Mutations in a minibinder against a Cytophagales HTH cro/C1-type domain-containing protein

Target sequence: MKGDRGKYIDLKRLAENLGSLREQANLSIMGLEVVIGFSSDHLRQLENENNTVYPNTSTLSAFATLYDVTIDDLLKKKDVKLGSNLTLLNNFFTKHTLNDEYKFDKNSLPSFIKKHVLTLPQMIEGIRVSEIMKLFPDRNLNSKELSRELNRLYIKGIIDKFDKTGKGSVFFYRLKK

Starting binder sequence: MMTDRELVEYLLDNDATDDEVMRAAAEHAEEVLREDRGPGRKRRVERAYFRIYRLYLEARRARR

Backbone model:
Amino acid sequence: MKGDRGKYIDLKRLAENLGSLREQANLSIMGLEVVIGFSSDHLRQLENENNTVYPNTSTLSAFATLYDVTIDDLLKKKDVKLGSNLTLLNNFFTKHTLNDEYKFDKNSLPSFIKKHVLTLPQMIEGIRVSEIMKLFPDRNLNSKELSRELNRLYIKGIIDKFDKTGKGSVFFYRLKK
Amino acid sequence: MMTDRELVEYLLDNDATDDEVMRAAAEHAEEVLREDRGPGRKRRVERAYFRIYRLYLEARRARR
């Protein structure tokens, strides 16, 4: 009965809380991988709002200890905040004061897409890469990198991709319904 | 050689200071990986260190 644990875990709430706590902790996914010991792919999966993979108890306990919250906070609480006893996190950044690659970068392309592209009104009907670049001229977006990231989101089932012309050379991206 | 859990319990049973815990975790991580010579060893040692330190903090919280 693969689904029995599923009725006790809101994976969407968990994904939202884990993403929010990581941002509050100033951790990149790479930094989180080092401090908590899970692979970057697994961490990205758990932070995906469409995730279907259930964490085990030791995984939840590890996050609870890192962020100094309860497992119930992770699974249920809206607007969860970092706790006050961040011993593990503080030790990590003391050891890695100069490691910018371990710090949260709200200007990273994935973060930018999540916060600024997926929220565009044009994402309802569909938008192409060149149109996104024109909407954010000061961001200095790279067309190949943006296409690669949008396609990754499509392959993972987060957004839709379609071709208005049928020629296969221009793809539009839109929110899943 | 002690397991990670055996080390954690030893440190708690002896009321190790924070500095003693960090030093012991670092030494244990290096010992566990003493024969690892591949690229990326430093990151694997760091992951081992943080795993041990996290287990210690979890056990400490559980003891109140």
């Amino acid at each position: 009965m693969k689904g029995d644990r599923g009725k006790y875990i809101d994976l969407k709430r968990l994904a939202e809380n884990l993403g929010s706590l990581r941002e509050q902790a100033n951790l990149s996914i790479m930094g989180l991988e080092v401090v908590i010991g899970f692979s970057s792919d697994h961490l990205r999966q758990l932070e995906n709002e469409n995730n279907t993979v259930y964490p085990n108890t030791s995984t939840l306990s590890a996050f609870a200890t890192l962020y100094d919250v309860t497992i119930d906070d992770l699974l249920k609480k809206k607007d969860v905040k970092l706790g006050s006893n961040l011993t593990l996190l503080n030790n990590f950044f003391t050891k890695h004061t100069l490691n910018d690659e371990y710090k949260f970068d709200k200007n990273s392309l994935p973060s930018f897409i999540k916060k600024h592209v997926l929220t565009l009104p044009q994402m309802i009907e569909g938008i192409r890469v060149s149109e996104i670049m024109k909407l954010f001229p000061d961001r200095n977006l790279n067309s190949k990198e943006l296409s690669r990231e949008l396609n990754r989101l499509y392959i993972k089932g987060i957004i839709d991709k379609f071709d208005k012309t049928g020629k296969g050379s221009v793809f539009f991206y839109r929110l899943k319904k | 050689m002690m397991t990670d859990r055996e080390l954690v319990e030893y440190l708690l049973d002896n009321d190790a200071t924070d500095d003693e815990v960090m030093r012991a975790a670092a030494e244990h991580a290096e010992e566990v990986l003493r024969e690892d010579r591949g690229p990326g060893r430093k990151r694997r040692v760091e992951r081992a260190y943080f795993r041990i330190y996290r287990l210690y903090l979890e056990a400490r919280r559980a003891r109140r």

The site on the target was mostly helical. It combined a largely nonpolar patch (Val34, Val35, Ala62, Leu88 and Phe92) with polar residues including Glu33, Thr65, Asn91, Lys95 and His96. The starting binder met it with its third helix, with Phe50 near the middle of the contact face and Arg43 and Arg61 at either end. All structures and binding outcomes here were predicted by computation, not measured. Each trial mutated the best binder so far, termed the parent, and was compared with it.

Trial 1 changed tyrosine 53 to threonine, glutamate 58 to glutamine and arginine 61 to serine. Predicted binding was essentially unchanged, and the parent was kept. Tyr53 had lain against target Thr87, Leu88 and Asn91, whereas the smaller threonine reached only Leu88. Ser61 lost the arginine's hydrogen bonds to target Thr65 and the Ala64 backbone. Gln58, however, formed hydrogen bonds to target Ser61 and Thr65, which may have offset the losses.

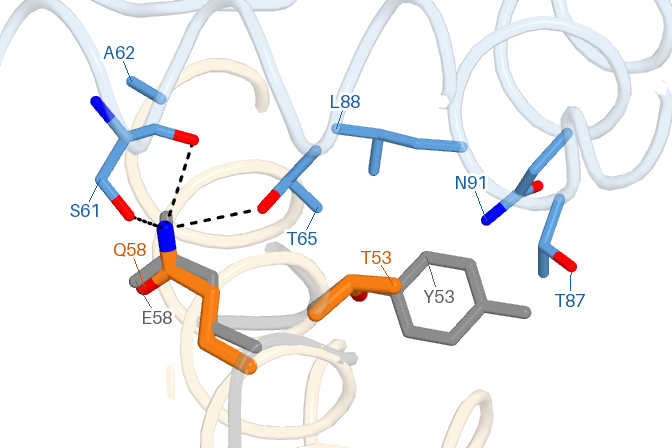
Binder glutamate 58 to glutamine and tyrosine 53 to threonine near target Ser61, Thr65 and Leu88, with old side chains in gray, new ones in orange and target residues in blue. Throughout, dashed lines are the polar contacts of just the one model drawn; a bond that most other predictions lack is treated as absent in the text.

In trial 2, phenylalanine 50 to asparagine was combined with arginine 61 to glutamate. Computed binding went down sharply, and no reliable complex was obtained. Phe50 had rested against target Val35, Leu88, Asn91, Phe92 and Lys95, a mostly greasy surface that a small polar amide would cover poorly. Glutamate also reversed the charge at position 61, so either mutation could have been responsible.

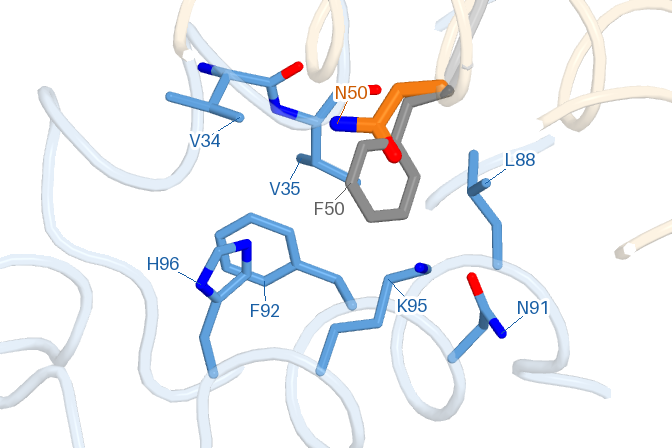
Phenylalanine 50 to asparagine, overlaid on the parent's pose, near target Val35, Leu88 and Phe92.

Trial 3, leucine 57 to tyrosine with glutamate 58 to aspartate, came out far behind in the prediction. Leu57 had packed against target Thr87 and Leu88, and Glu58 against Thr65. The variant's placement was uncertain, but a bulky ring may have crowded the first contact, while the shorter acid may have fallen short of the second.

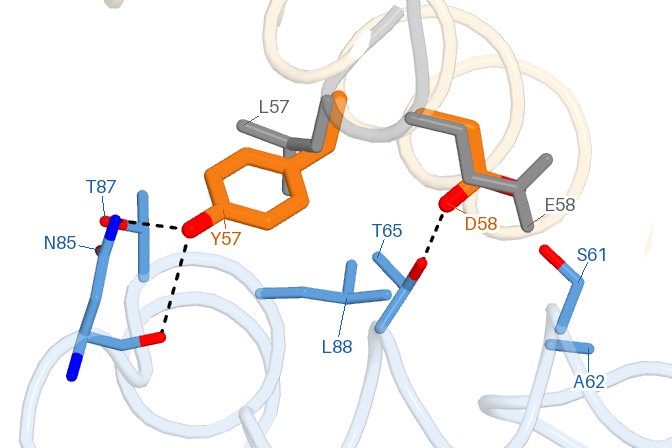
Leucine 57 to tyrosine and glutamate 58 to aspartate beside target Thr65, Thr87 and Leu88.

Trial 4 introduced glutamate 46 to aspartate, isoleucine 52 to valine and tyrosine 53 to histidine. The modelled interface deteriorated severely, leaving no dependable pose. Glu46 had hydrogen-bonded to target His96, a reach that aspartate might not match, and histidine offered target Leu88 a more polar ring than tyrosine had. Ile52 had made no stable contact with the target.

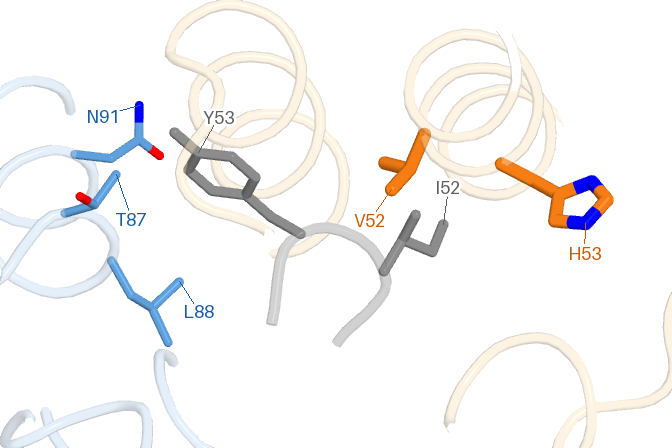
Tyrosine 53 to histidine and isoleucine 52 to valine, overlaid on the parent's pose, with target Thr87, Leu88 and Asn91.

With phenylalanine 50 to valine and tyrosine 53 to arginine, trial 5 underperformed badly in silico and could not be placed with confidence. Both original rings had contacted target Leu88 and Asn91. Valine was nonpolar but probably too small to span the patch from target Val35 to Phe92, and arginine would have brought a charge close to Leu88.

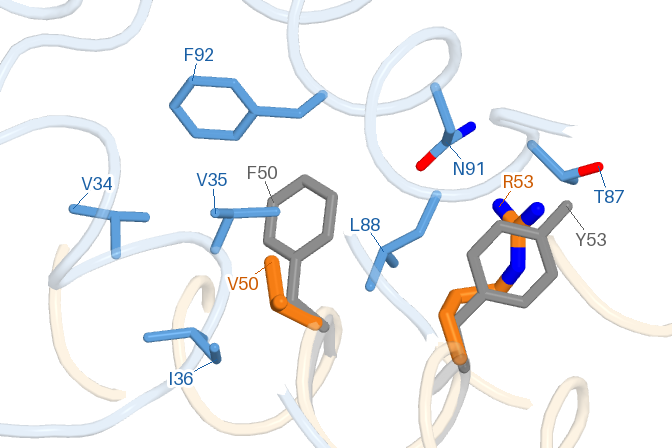
Phenylalanine 50 to valine and tyrosine 53 to arginine, overlaid on the parent's pose, facing target Val35, Leu88 and Phe92.

Trial 6 changed tyrosine 49 to isoleucine, arginine 54 to lysine and arginine 61 to proline. Predicted binding was greatly reduced, with no well-defined complex. Isoleucine could not reproduce the hydrogen bond from Tyr49 to target Asn91, and lysine may have fitted target Ala62 and Leu88 differently from Arg54. Proline lacked the arginine's hydrogen-bonding groups and may also have distorted the end of the helix.

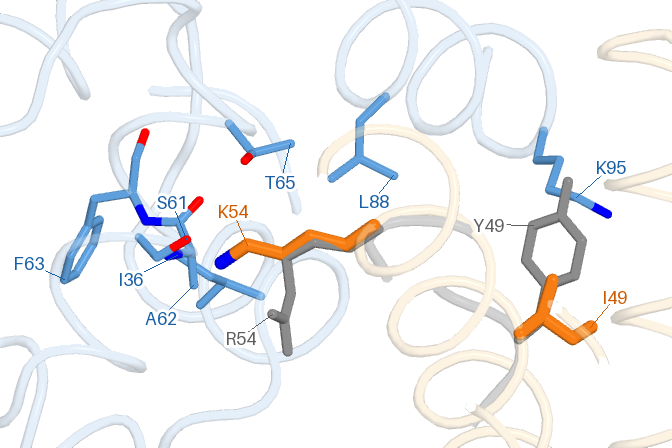
Arginine 54 to lysine and tyrosine 49 to isoleucine, overlaid on the parent's pose, near target Ala62, Leu88 and Lys95.

Trial 7 combined arginine 47 to serine, phenylalanine 50 to asparagine and tyrosine 53 to leucine. Computed binding fell steeply, and the binder's position was unresolved. Serine could not replace the salt bridge between Arg47 and target Glu33, and was probably too short to bond to the Gly37 backbone. The central ring at position 50 was removed as well, so the effect of Leu53 could not be judged.

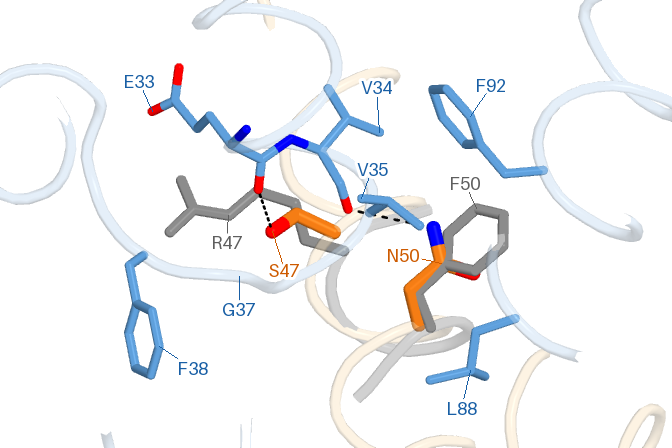
Phenylalanine 50 to asparagine and arginine 47 to serine near target Glu33, Val35 and Phe92.

In trial 8, the mutations were tyrosine 10 to alanine, histidine 28 to arginine and tyrosine 53 to leucine. The variant came out ahead in the prediction and became the parent. Positions 10 and 28, in the first two helices, had no lasting target contact before or after, and Leu53 only grazed target Leu88 and Asn91. Elsewhere, binder Phe50 exchanged contact with target Leu88 for His96, Arg54 reached target Ile36, and Arg61 packed against target Thr65, while Tyr49 lost its hydrogen bond to target Asn91. The helix may have settled differently, but no single mutation could be credited.

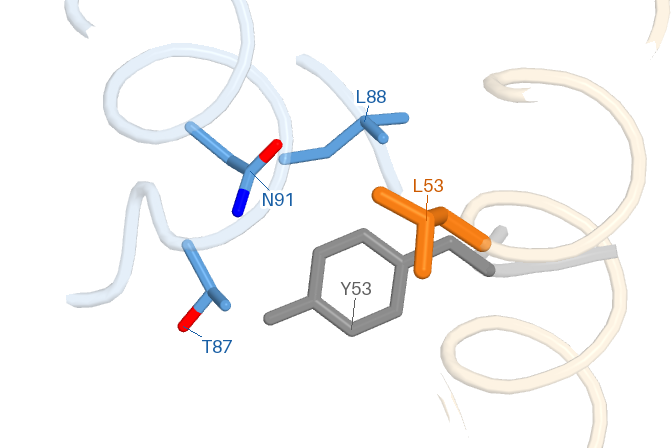
Tyrosine 53 to leucine beside target Thr87, Leu88 and Asn91.

Trial 9, lysine 42 to isoleucine with leucine 57 to isoleucine, left computed binding about level, so the parent stayed. Ile42 gave up a marginal contact with target Asn99. Ile57 preserved the packing against target Thr87 and Leu88 and added Thr65, suggesting that a nonpolar side chain of the same size fitted there. Binder Arg43 gained a salt bridge to target Glu33, but the packing gained by Arg54 and Arg61 in trial 8 disappeared.

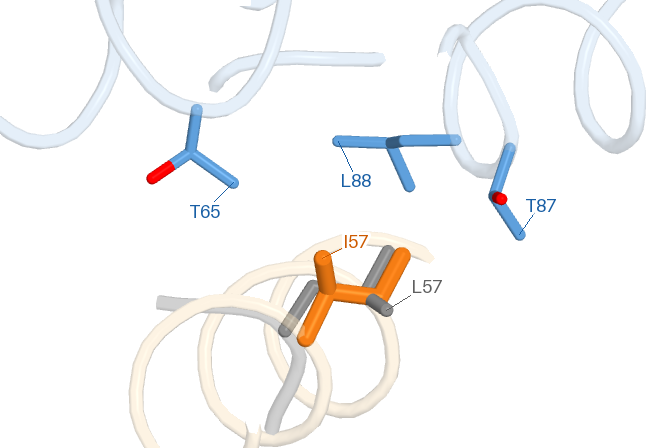
Leucine 57 to isoleucine among target Thr65, Thr87 and Leu88.

Trial 10 changed glutamate 46 to glycine and leucine 57 to phenylalanine. The modelled interface deteriorated drastically, and no trustworthy pose emerged. Glycine removed the side chain that had rested on target His96 and may have loosened the helix. As in trial 3, a ring at position 57 may have been too large for the space beside target Thr87 and Leu88.

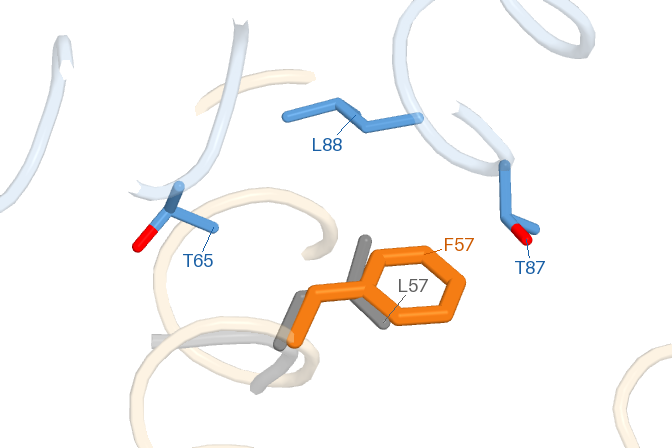
Leucine 57 to phenylalanine next to target Thr65, Thr87 and Leu88.

Trial 11 paired leucine 53 to tyrosine with glutamate 58 to glutamine. It fell far behind in the prediction, without a credible complex. In the parent, Leu53 had brushed target Leu88 and Asn91, and Glu58 had lain against Thr65. These contacts did not explain the result, because Tyr53 had been accommodated in the starting binder and Gln58 in trial 1. Their effects may have depended on the surrounding sequence.

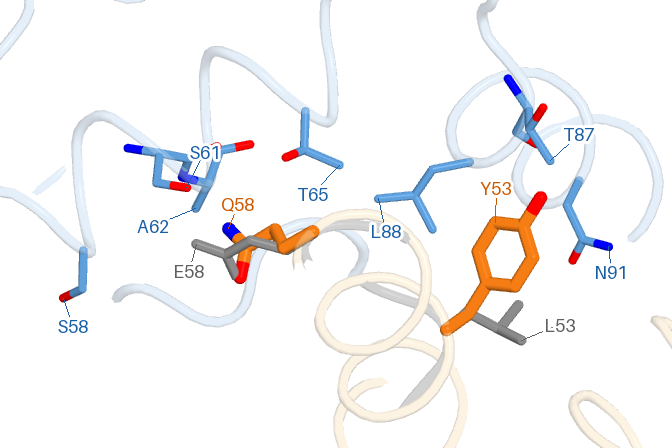
Leucine 53 to tyrosine and glutamate 58 to glutamine, overlaid on the parent's pose, near target Thr65, Leu88 and Asn91.

In trial 12, aspartate 15 to glycine and threonine 17 to serine improved predicted binding, and both were carried forward. They lay in the loop between the binder's first two helices, and neither position held a steady target contact before or after. An effect on the binder's own fold was possible, since glycine suits tight turns, but the contacts offered no explanation.

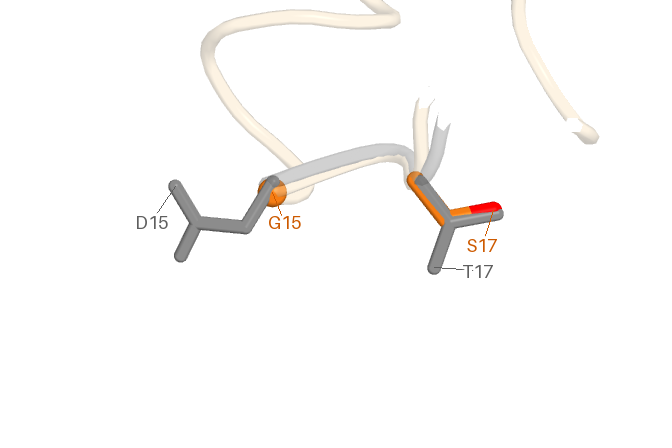
Aspartate 15 to glycine and threonine 17 to serine, with no target residue close enough to be shown.

Trial 13 introduced phenylalanine 50 to glutamate, leucine 53 to lysine and arginine 61 to aspartate. Computed binding went far down, and the pose became unreliable. The first two mutations put charges where nonpolar side chains had met target Val35, Phe92 and Leu88. In this parent, Arg61 formed a salt bridge with target Asp68 and hydrogen bonds to the Ala64 and Val69 backbone, so aspartate probably turned attraction into repulsion.

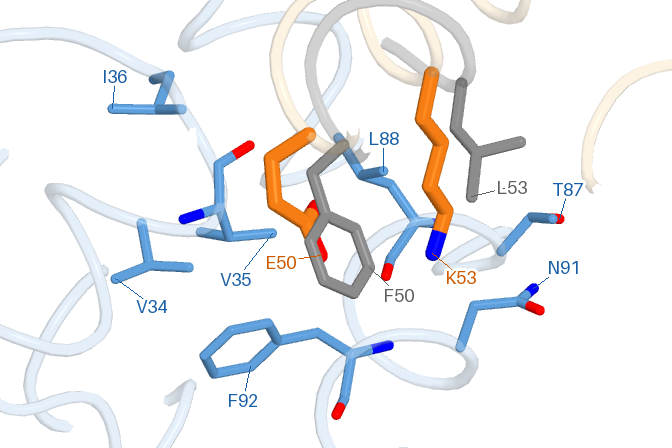
Phenylalanine 50 to glutamate and leucine 53 to lysine, overlaid on the parent's pose, facing target Val35, Leu88 and Phe92.

Trial 14, comprising arginine 54 to lysine, leucine 57 to glycine and glutamate 58 to aspartate, underperformed heavily in silico and yielded no convincing arrangement. Arg54 had contacted target Ile36, Ala62 and Leu88, and Glu58 had touched Thr65 and bonded to the Ala62 backbone. Both replacements were shorter, and glycine left no side chain to cover target Thr87 and Leu88, so this stretch of helix probably lost much of its hold.

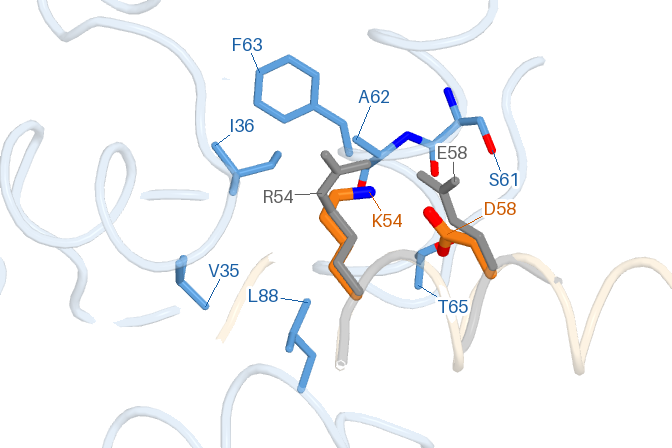
Arginine 54 to lysine and glutamate 58 to aspartate, overlaid on the parent's pose, near target Ile36, Ala62 and Thr65.

Trial 15 changed arginine 47 to tryptophan, arginine 54 to glycine and glutamate 58 to aspartate. Predicted binding was much reduced, and the binder had no clear placement. Tryptophan could not form the salt bridge to target Glu33, glycine offered no packing against target Ala62 and Leu88, and aspartate again shortened the reach toward Thr65. Their individual effects could not be separated.

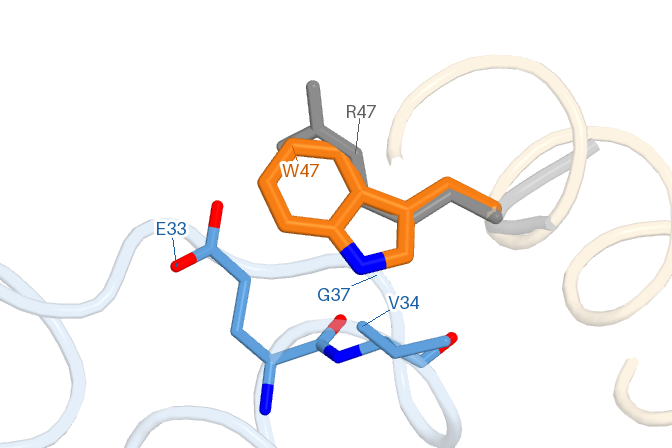
Arginine 47 to tryptophan, overlaid on the parent's pose, beside target Glu33, Val34 and Gly37.

Trial 16 combined phenylalanine 50 to tyrosine, leucine 53 to valine and arginine 54 to methionine. The variant outperformed the parent in silico and replaced it. Tyr50 kept the ring against target Val35, Phe92 and Lys95, traded Asn91 for Val34 and Leu88, and hydrogen-bonded to His96. Val53 packed against target Leu88, which leucine had only skimmed. Met54 gave up the arginine's contacts with target Ile36 but lay against Ala62, Thr65, Leu66 and Leu88, a mostly nonpolar surface likely to suit a flexible, uncharged chain. Binder Met22 also reached target Asn91, and Tyr49 regained its hydrogen bond to that residue. Better coverage around target Leu88 was a plausible cause, although no mutation was tested alone.

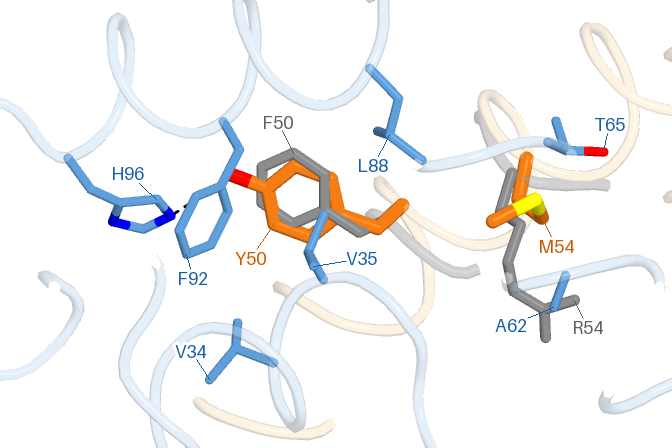
Phenylalanine 50 to tyrosine and arginine 54 to methionine against target Val35, Ala62, Leu88 and His96.

In trial 17, the mutations were aspartate 18 to alanine, glutamate 58 to glutamine and arginine 61 to alanine. Computed binding dropped sharply, and the parent was retained. Asp18, in the second helix, had only just reached target Thr87, and Gln58 kept the glutamate's contacts with target Ser61 and Thr65. Ala61, however, lost the salt bridge to target Asp68, the hydrogen bond to the Val69 backbone and the packing against Thr65. This loss was the likeliest cause. Removing the arginine had been tolerated in trial 1, but there it had no such salt bridge, and Gln58 had added new bonds.

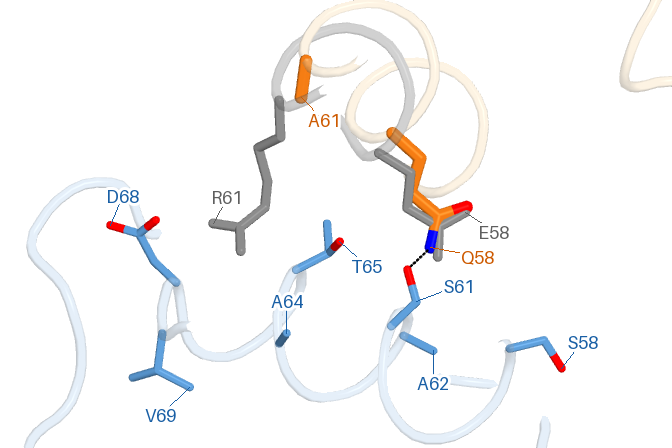
Glutamate 58 to glutamine and arginine 61 to alanine near target Ser61, Thr65, Asp68 and Val69.

The best design overall was that of trial 16, which came out far ahead of the starting binder in the prediction and had a confidently modelled interface. It carried Ala10 and Arg28 from trial 8, Gly15 and Ser17 from trial 12, and Tyr50, Val53 and Met54 from trial 16.

Final binder sequence: MMTDRELVEALLDNGASDDEVMRAAAERAEEVLREDRGPGRKRRVERAYYRIVMLYLEARRARR

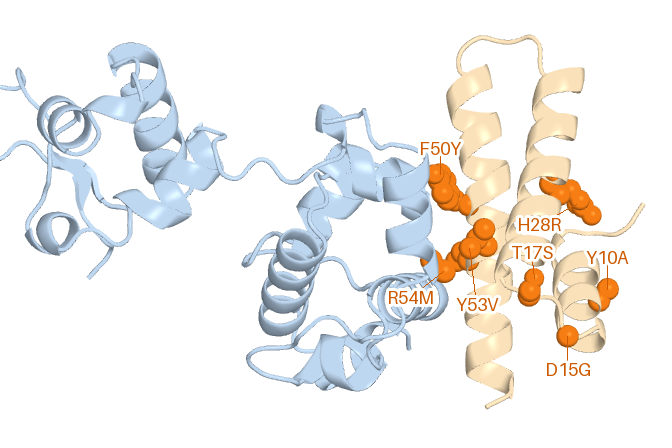
The final complex, with the target in pale blue, the binder in pale orange and side chains that differ from the start as orange spheres.

The predictions favored a helix with a nonpolar center and polar anchors at both ends. The center called for an aromatic ring at binder position 50 against target Val35 and Phe92, with tyrosine also bonding to His96. Around target Leu88, the favored combination was valine at 53, methionine at 54 and leucine, or comparably isoleucine, at 57. At one end, binder Arg43 and Arg47 engaged target Glu33 and the neighboring backbone, with Glu46 against target Val34 and Tyr49 bonded to target Asn91. At the other, binder Glu58 reached target Ser61 and Thr65, and Arg61 paired with target Asp68.

Because mutations came in groups, the choices to avoid were inferred from the combinations that fared worst in the predictions. These were nonaromatic residues at 50, basic residues at 53, rings at 57, shorter side chains at 46 or 58, loss of Arg47, acids or alanine at 61, and glycine or proline along the contact helix.